User: The target is an MmcQ-like protein from Bacteroidota: MDIESLCDYAGSFKYVEQDFPFGEEVLVFKVGGKIFLLVSLDSYDGFNVKCDPEYALTLRETYSGIQPGYHMNKKHWNTINIHADVTIPLMQELIRHSYELVFQSLTKKVKEALASAG

The starting binder is a nanobody, numbered sequentially along its chain: QVQLQESGGGLVQAGGSLRLSCAASRSNFRIPQVNWYRQPPGMQRELVATIFWAGGDYYADSVKGRFTISRDRARNTVYLQMNSLKPEDTGVYYCNAQALDRSRGRPSTYWGQGTQVTVSS

Predicted structure:
């Protein structure tokens, strides 16, 4: 999955914003001010996504290309290697899953503010 | 350790419908995805549809809009609803899953025995 396809897919969800809170080398996708996807641009070898903790463990056991999040909360975040055993449909599903988890974690007030602005 | 059993195949006229079932003998919570494949007569197996643990799905282009994959978590069963069937859909349908084989300490692929689907013109 090339970087353009990843960005197109991640940006296709509602209310998504891009940001560079850690410098120009790390692209971040947010919803309601919370991060759901991080991508290193200086060496695009993978991406980081939030995941249900039980699903995260199962994925790591099954795919060598899925590892605990680097520099992230390892219980809730996975690093996905785009060059290993993870198919494009699974990469897309993991991005979608991360978006849903983060969106569901938003307060009612934030969700209402997003719906009003858009 | 994971045993998969397909059912629901049969003979149907073109335009008809069938629902296939894939029952798992173990918890589906430890299986990141379940796939349906089919093997047409004299051809290689091909991926038809996938359902992911978190609820997303994927379909091959040849079946989009006609087939629907779903899951009943309480019954540990994955379904493939096949509508508007064509003679080209004829084949043996297999479900599979990849999961950690704890006795070997590595992932293994688990296949069911298959169920025959025959679509007559």
């Amino acid at each position: 999955m090339d970087i353009e396809s990843l960005c197109d897919y991640a940006g296709s969800f509602k209310y998504v914003e891009q940001d560079f809170p850690f410098g120009e080398e790390v692209l971040v996708f947010k919803v309601g001010g919370k991060i759901f996807l991080l991508v290193s641009l200086d060496s695009y070898d993978g991406f980081n996504v939030k995941c249900d903790p039980e699903y995260a463990l199962t994925l790591r056991e099954t795919y060598s290309g899925i590892q605990p999040g680097y520099h992230m909360n390892k219980k809730h975040w996975n690093t996905i290697n785009i060059h290993a055993d993870v198919t494009i449909p699974l990469m897309q599903e993991l991005i979608r899953h991360s978006y849903e988890l983060v969106f569901q974690s938003l307060t009612k007030k934030v969700k209402e503010a997003l719906a009003s602005a858009g | 350790q994971v045993q998969l059993q397909e059912s629901g195949g049969g003979l149907v006229q073109a335009g008809g419908s069938l629902r296939l079932s894939c029952a798992a003998s173990r918890s589906n919570f430890r299986i990141p995805q379940v796939n349906w494949y089919r093997q047409p007569p004299g051809m290689q197996r091909e991926l038809v549809a996938t359902i992911f643990w978190a609820g997303g799905d994927y379909y091959a282009d040849s079946v989009k809009g006609r087939f629907t994959i779903s899951r009943d978590r309480a019954r540990n069963t994955v379904y493939l609803q096949m509508n508007s069937l064509k003679p080209e859909d004829t084949g043996v349908y297999y479900c599979n899953a990849q999961a950690l084989d704890r006795s070997r300490g590595r992932p293994s692929t688990y296949w069911g025995q298959g169920t025959q689907v025959t679509v007559s013109s």

Model: Every structure and outcome here comes from a model's prediction, not from an experiment.

User: If the starting binder, our current lead, acquires p.Gly56Asn, which way would binding move?

Model: Sharply downward, by prediction. In CDR2, the backbone of Gly56 hydrogen-bonds to target Glu93, whereas the asparagine candidate cannot be placed reliably. Glycine allows close approaches and unusual backbone angles, which this loop may need.

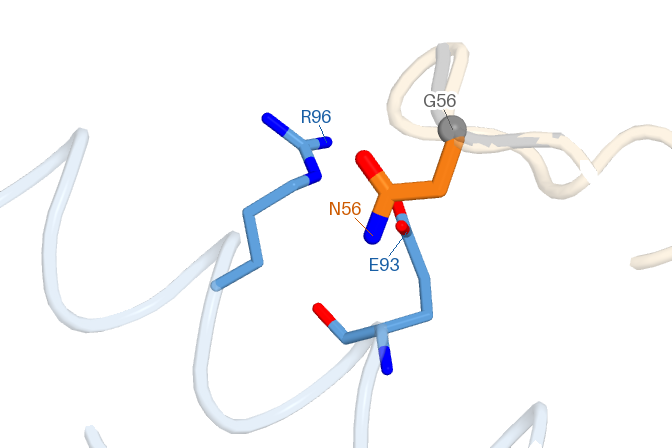
The mutation p.Gly56Asn, overlaid on the earlier pose near target Glu93 and Arg96, with the old side chain gray, the new one orange and target residues blue. Throughout, dashed lines are the polar contacts of just the one model drawn; the text follows the consensus of the predictions, so the two can differ.

User: Is a candidate with p.Arg30Val, p.Phe52Leu, p.Gly56Val and p.Gln98Arg a stronger or weaker binder than the current lead?

Model: Much weaker in the model. In the lead, Phe52 rests against target Pro89, Leu90 and Glu93, Gln98 meets target Thr62, and Arg30 only grazes the surface. No dependable pose remains. Shrinking Phe52 or replacing Gly56 could be responsible, but the effects cannot be separated.

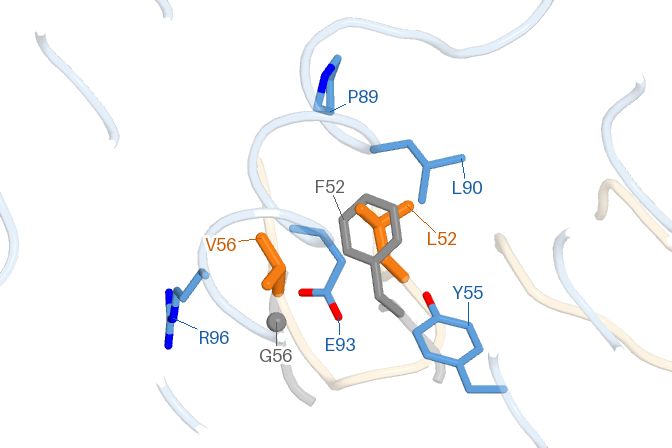
The mutations p.Phe52Leu and p.Gly56Val, with target Pro89, Leu90 and Glu93.

User: Does p.Ala54Leu improve complementarity with the target?

Model: No, predicted binding worsens greatly. Ala54 in CDR2 sits against target Tyr55 and His97, with its backbone hydrogen-bonded to target Arg96. With leucine, the model finds no convincing complex, perhaps because the loop, seated this way, has little spare room.

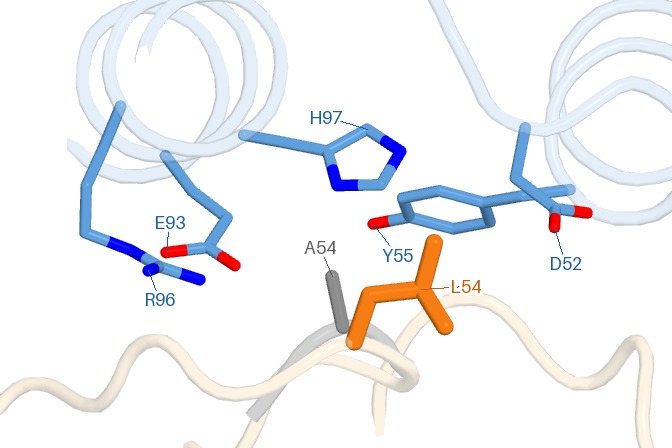
The mutation p.Ala54Leu, overlaid on the earlier pose near target Tyr55, Arg96 and His97.

User: With p.Phe29Trp, p.Ile31Lys, p.Tyr58Ala and p.Leu100Glu, does the nanobody bind more tightly than the current lead?

Model: No, computed binding is far weaker, and the pose becomes uncertain. Phe29 and Ile31 in CDR1 make little or no contact, but Tyr58 lies on target Pro89 and Leu100 on target Glu61. Removing that ring or bringing two negative charges together could hurt, though neither is tested alone.

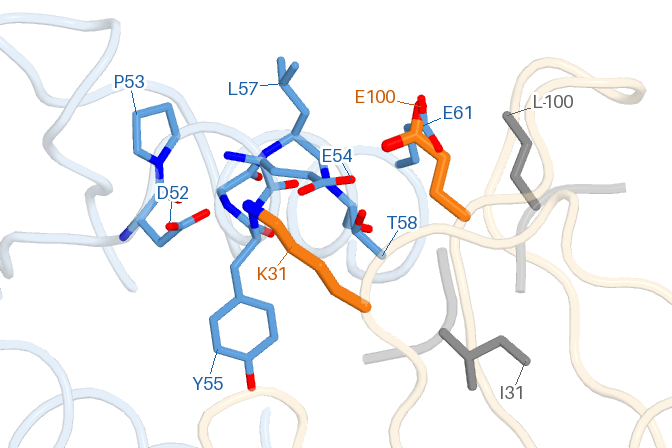
The mutations p.Ile31Lys and p.Leu100Glu, overlaid on the earlier pose near target Thr58 and Glu61.

User: Suppose the current lead gains p.Ala54Leu together with p.Arg104Thr. Where does binding go?

Model: Most likely far downward. Arg104 in CDR3 has no lasting contact with the target, and this candidate again lacks a reliable pose. Since Leu54 alone does the same to this lead, it probably suffices as an explanation.

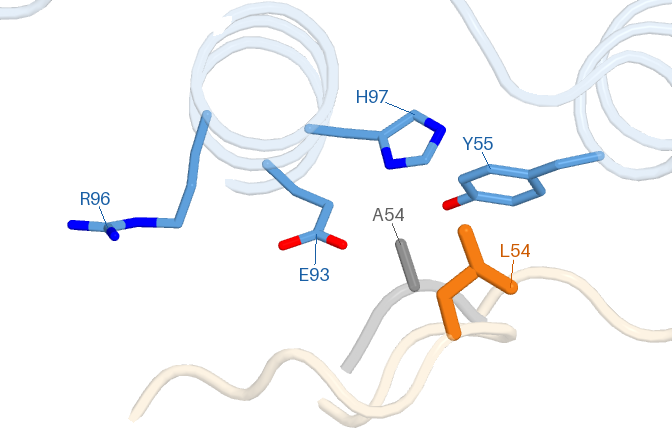
The mutation p.Ala54Leu, with target Tyr55, Arg96 and His97.

User: Is the candidate with p.Ala54Val and p.Leu100Val stronger or weaker than the current lead?

Model: It is predicted to be much weaker, with no trustworthy placement. Branched valine may crowd the spot Ala54 occupies beside target Tyr55 and His97, while shortening Leu100 may cost its contact with target Glu61. Either could contribute.

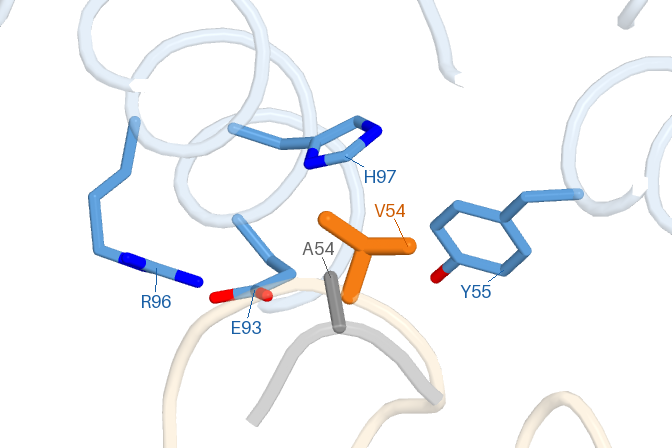
The mutation p.Ala54Val, overlaid on the earlier pose near target Tyr55, Arg96 and His97.

User: Does p.Gly105Arg give a better fit to the target?

Model: No, modelled binding worsens. Neither glycine nor arginine at this CDR3 position holds a steady contact with the target here, so the contacts do not explain the decline.

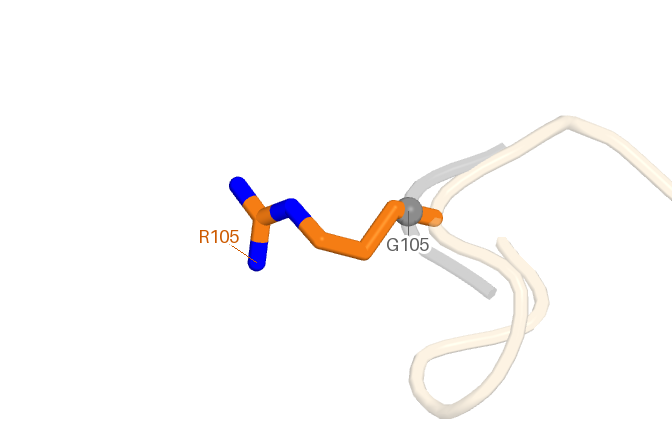
The mutation p.Gly105Arg, with no target residue near enough to be drawn.

User: Does combining p.Pro32Val, p.Gln33Glu, p.Tyr58Trp and p.Gly105Arg make binding tighter than in the current lead?

Model: Yes, much tighter by prediction, and this candidate becomes the current lead. In CDR1, Val32 keeps proline's packing against target Thr58, Thr62 and Tyr63. Glu33 retains the hydrogen bond to target Tyr63, and its carboxylate may accept it better. Trp58 still covers target Pro89 and adds a hydrogen bond to target Gln92, while Arg105 now forms a salt bridge with target Glu61.

Elsewhere, binder Arg30 gains a hydrogen bond to target Thr58, and binder Trp53 reaches target Glu54. CDR2 loses its backbone bonds to target Arg96 and Glu93 and its packing on His97, suggesting a shifted loop. No single mutation can take the credit, and Arg105 alone is unfavorable in the starting binder.

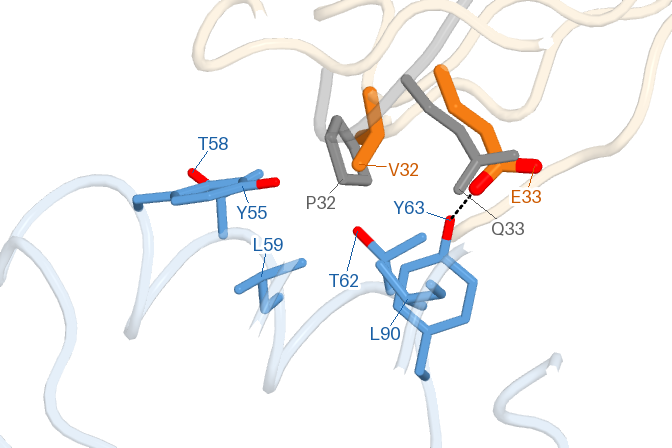
The mutations p.Pro32Val and p.Gln33Glu, with target Thr58, Thr62 and Tyr63.

User: If this lead acquires p.Phe52Lys, which direction does binding take?

Model: Steeply downward, the model suggests. Phe52 covers target Pro89, Leu90 and Glu93, and lysine leaves no credible pose. Although it could in principle pair with the glutamate, this largely nonpolar patch seems to want a broad hydrophobic side chain.

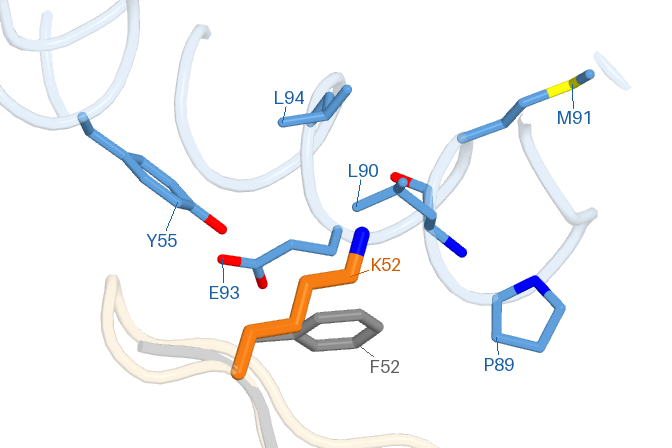
The mutation p.Phe52Lys, overlaid on the earlier pose near target Pro89, Leu90 and Glu93.

User: Is the p.Ala54Tyr candidate a stronger or weaker binder than the current lead?

Model: Weaker, as computed. Ala54 now contacts only target Tyr55. Tyrosine adds packing on target Asp52 and His97 and a hydrogen bond to Asp52, but binder Trp53 loses touch with target Glu54. The large ring may displace its neighbor, so extra contacts need not mean a better fit.

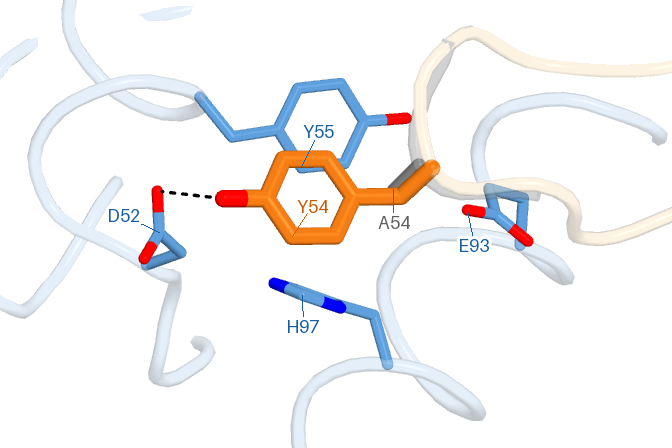
The mutation p.Ala54Tyr, with target Asp52, Tyr55 and His97.

User: Does p.Ala54Leu improve complementarity in the current lead?

Model: Yes, predicted binding improves, and the mutation is carried forward. Leucine keeps alanine's contact with target Tyr55 and extends to target Asp52. The same mutation is very damaging in the starting binder. Plausibly, with the loop no longer held against target Arg96 and His97, there is room for a medium-sized hydrophobic side chain.

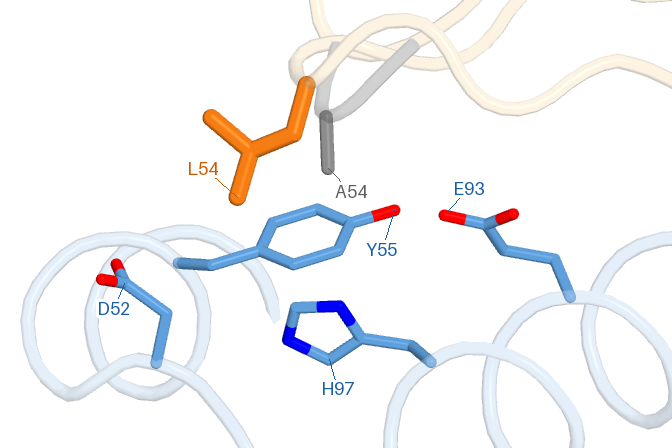
The mutation p.Ala54Leu, with target Asp52, Tyr55 and His97.

User: With p.Trp53Leu and p.Arg102Leu, does the binder hold the target more tightly than the current lead does?

Model: Yes, it is expected to bind more tightly, making it the current lead. Trp53 in CDR2 spans target Glu54, Tyr55 and Thr58, whereas Leu53 touches only Tyr55. Binder position 102 has no stable contact either way. Also gone are Arg30's salt bridge to target Glu54, Val32's packing on target Thr58 and Leu54's on target Asp52. These losses do not explain the gain, and neither mutation is isolated.

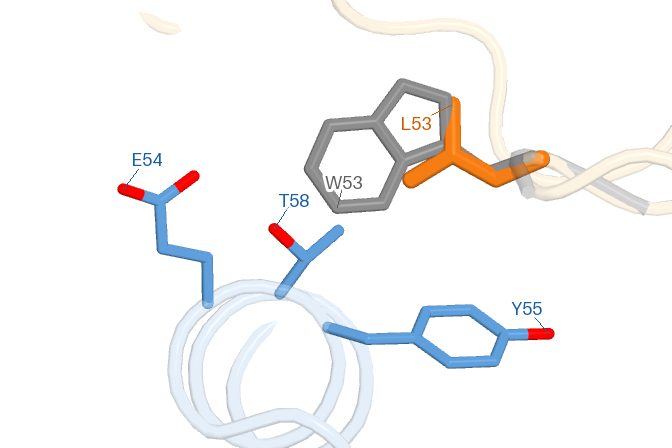
The mutation p.Trp53Leu, with target Glu54, Tyr55 and Thr58.

User: Which way would p.Glu33Trp move binding?

Model: Far downward, most likely. Glu33 hydrogen-bonds to target Tyr63, and with tryptophan the model cannot settle on a complex. The bulky ring cannot accept that bond as a carboxylate does, and it may also crowd the site.

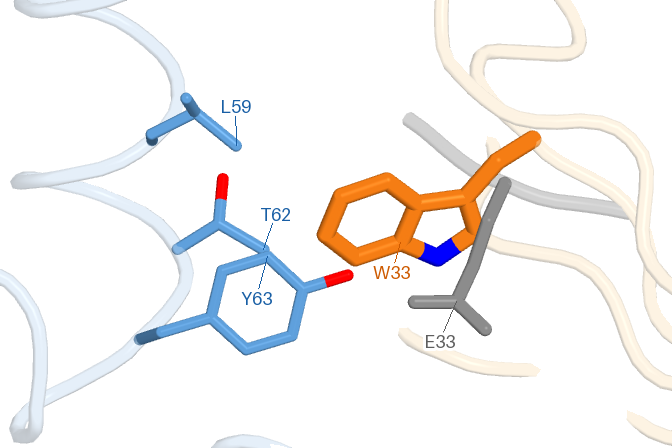
The mutation p.Glu33Trp, overlaid on the earlier pose near target Leu59, Thr62 and Tyr63.

User: Is a candidate carrying p.Val32Leu, p.Glu33Ile, p.Gly56Asn and p.Trp58Leu stronger or weaker than the current lead?

Model: Far weaker by prediction, with no reliable pose. The mutations enlarge Val32 beside target Thr62 and Tyr63, remove the hydrogen-bonding partner of Tyr63, and take the ring off target Pro89. Gly56 now only brushes target Glu93, but may still shape the loop. The damage cannot be pinned on any one change.

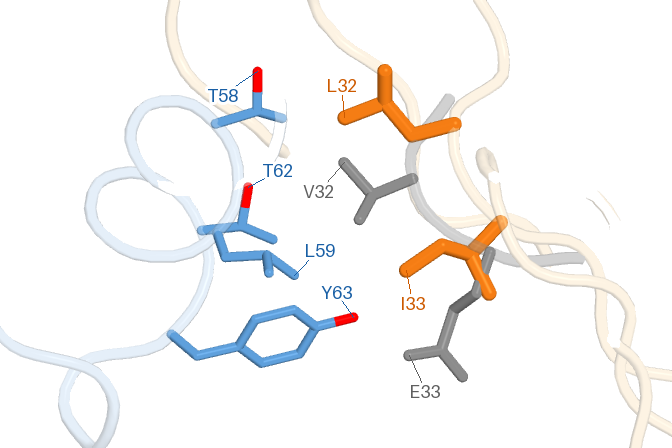
The mutations p.Val32Leu and p.Glu33Ile, overlaid on the earlier pose near target Thr62 and Tyr63.

User: Do p.Arg30Lys, p.Gln98Ile, p.Arg106Lys and p.Thr109Ser together improve the fit?

Model: No, modelled binding is about unchanged, so the lead stays. Lys30 preserves arginine's hydrogen bond to target Thr58, though not its packing. Gln98 skims target Tyr63, and Ile98 skims Thr62 and Tyr63. Binder positions 106 and 109 have no steady contact before or after. These conservative or peripheral changes seem to be tolerated.

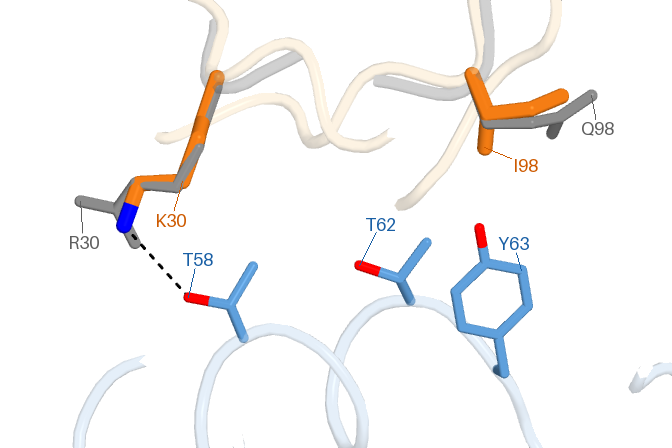
The mutations p.Arg30Lys and p.Gln98Ile, with target Thr58, Thr62 and Tyr63.

User: Does the p.Trp58Tyr candidate bind more tightly than the current lead?

Model: No, predicted binding is essentially the same, and Trp58 is kept. Tyrosine still lies on target Pro89 but lacks the hydrogen bond to target Gln92. This suggests that the bond adds little and that either aromatic ring serves.

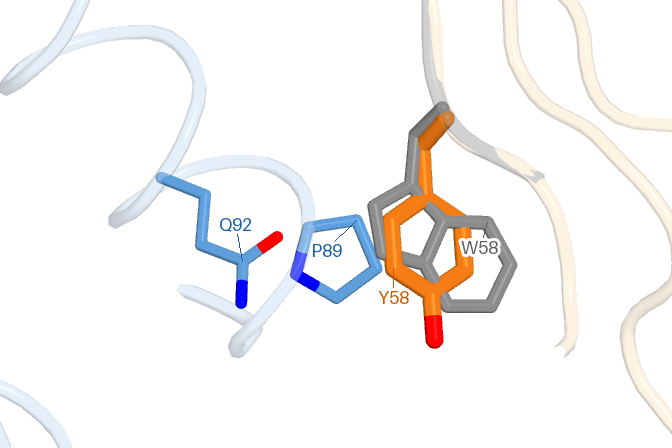
The mutation p.Trp58Tyr, with target Pro89 and Gln92.

User: If the current lead acquires p.Arg105Tyr, where would binding move?

Model: Probably nowhere; it stays about flat in the model, and Arg105 remains. Tyrosine trades the salt bridge with target Glu61 for packing against the same residue, and binder Leu100 gains contact with target Thr58. Packing apparently can stand in for the charge pair.

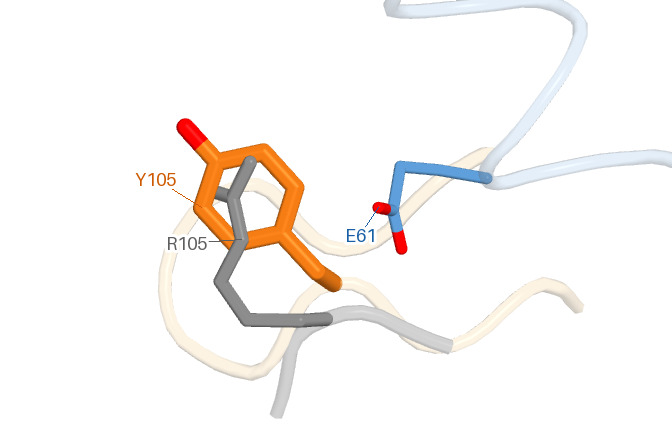
The mutation p.Arg105Tyr, with target Glu61.

User: Which design comes out best overall?

Model: The one carrying p.Pro32Val, p.Gln33Glu, p.Trp53Leu, p.Ala54Leu, p.Tyr58Trp, p.Arg102Leu and p.Gly105Arg. It has a confidently modelled interface and is predicted to bind far better than the starting nanobody.

Its sequence is: QVQLQESGGGLVQAGGSLRLSCAASRSNFRIVEVNWYRQPPGMQRELVATIFLLGGDWYADSVKGRFTISRDRARNTVYLQMNSLKPEDTGVYYCNAQALDLSRRRPSTYWGQGTQVTVSS

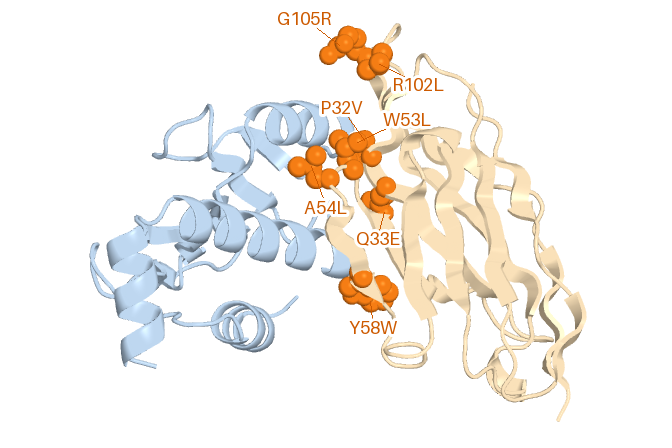
The whole final complex, with the target pale blue, the binder pale orange and side chains that differ from the start as orange spheres.

User: What does this target want from a binder?

Model: The predictions favor hydrophobic packing on its helices, supported by a few polar contacts. In CDR2, that means Phe52 over target Pro89, Leu90 and Glu93, tryptophan or tyrosine at binder position 58 on Pro89, and leucines at 53 and 54 against target Tyr55. Leu54 is favored only after the combined changes at 32, 33, 58 and 105.

In CDR1, they favor compact Val32 against target Thr62 and Tyr63, a hydrogen-bond acceptor such as Glu33 for Tyr63, and arginine or lysine at 30 for target Thr58. In CDR3, Pro107 rests on target Thr62, while Leu100 and either arginine or tyrosine at 105 meet target Glu61.

The predictions argue against lysine at binder position 52, tryptophan at 33, tyrosine at 54 and replacing Gly56. Nonaromatic residues at 58 also look risky, although they appear only alongside other mutations.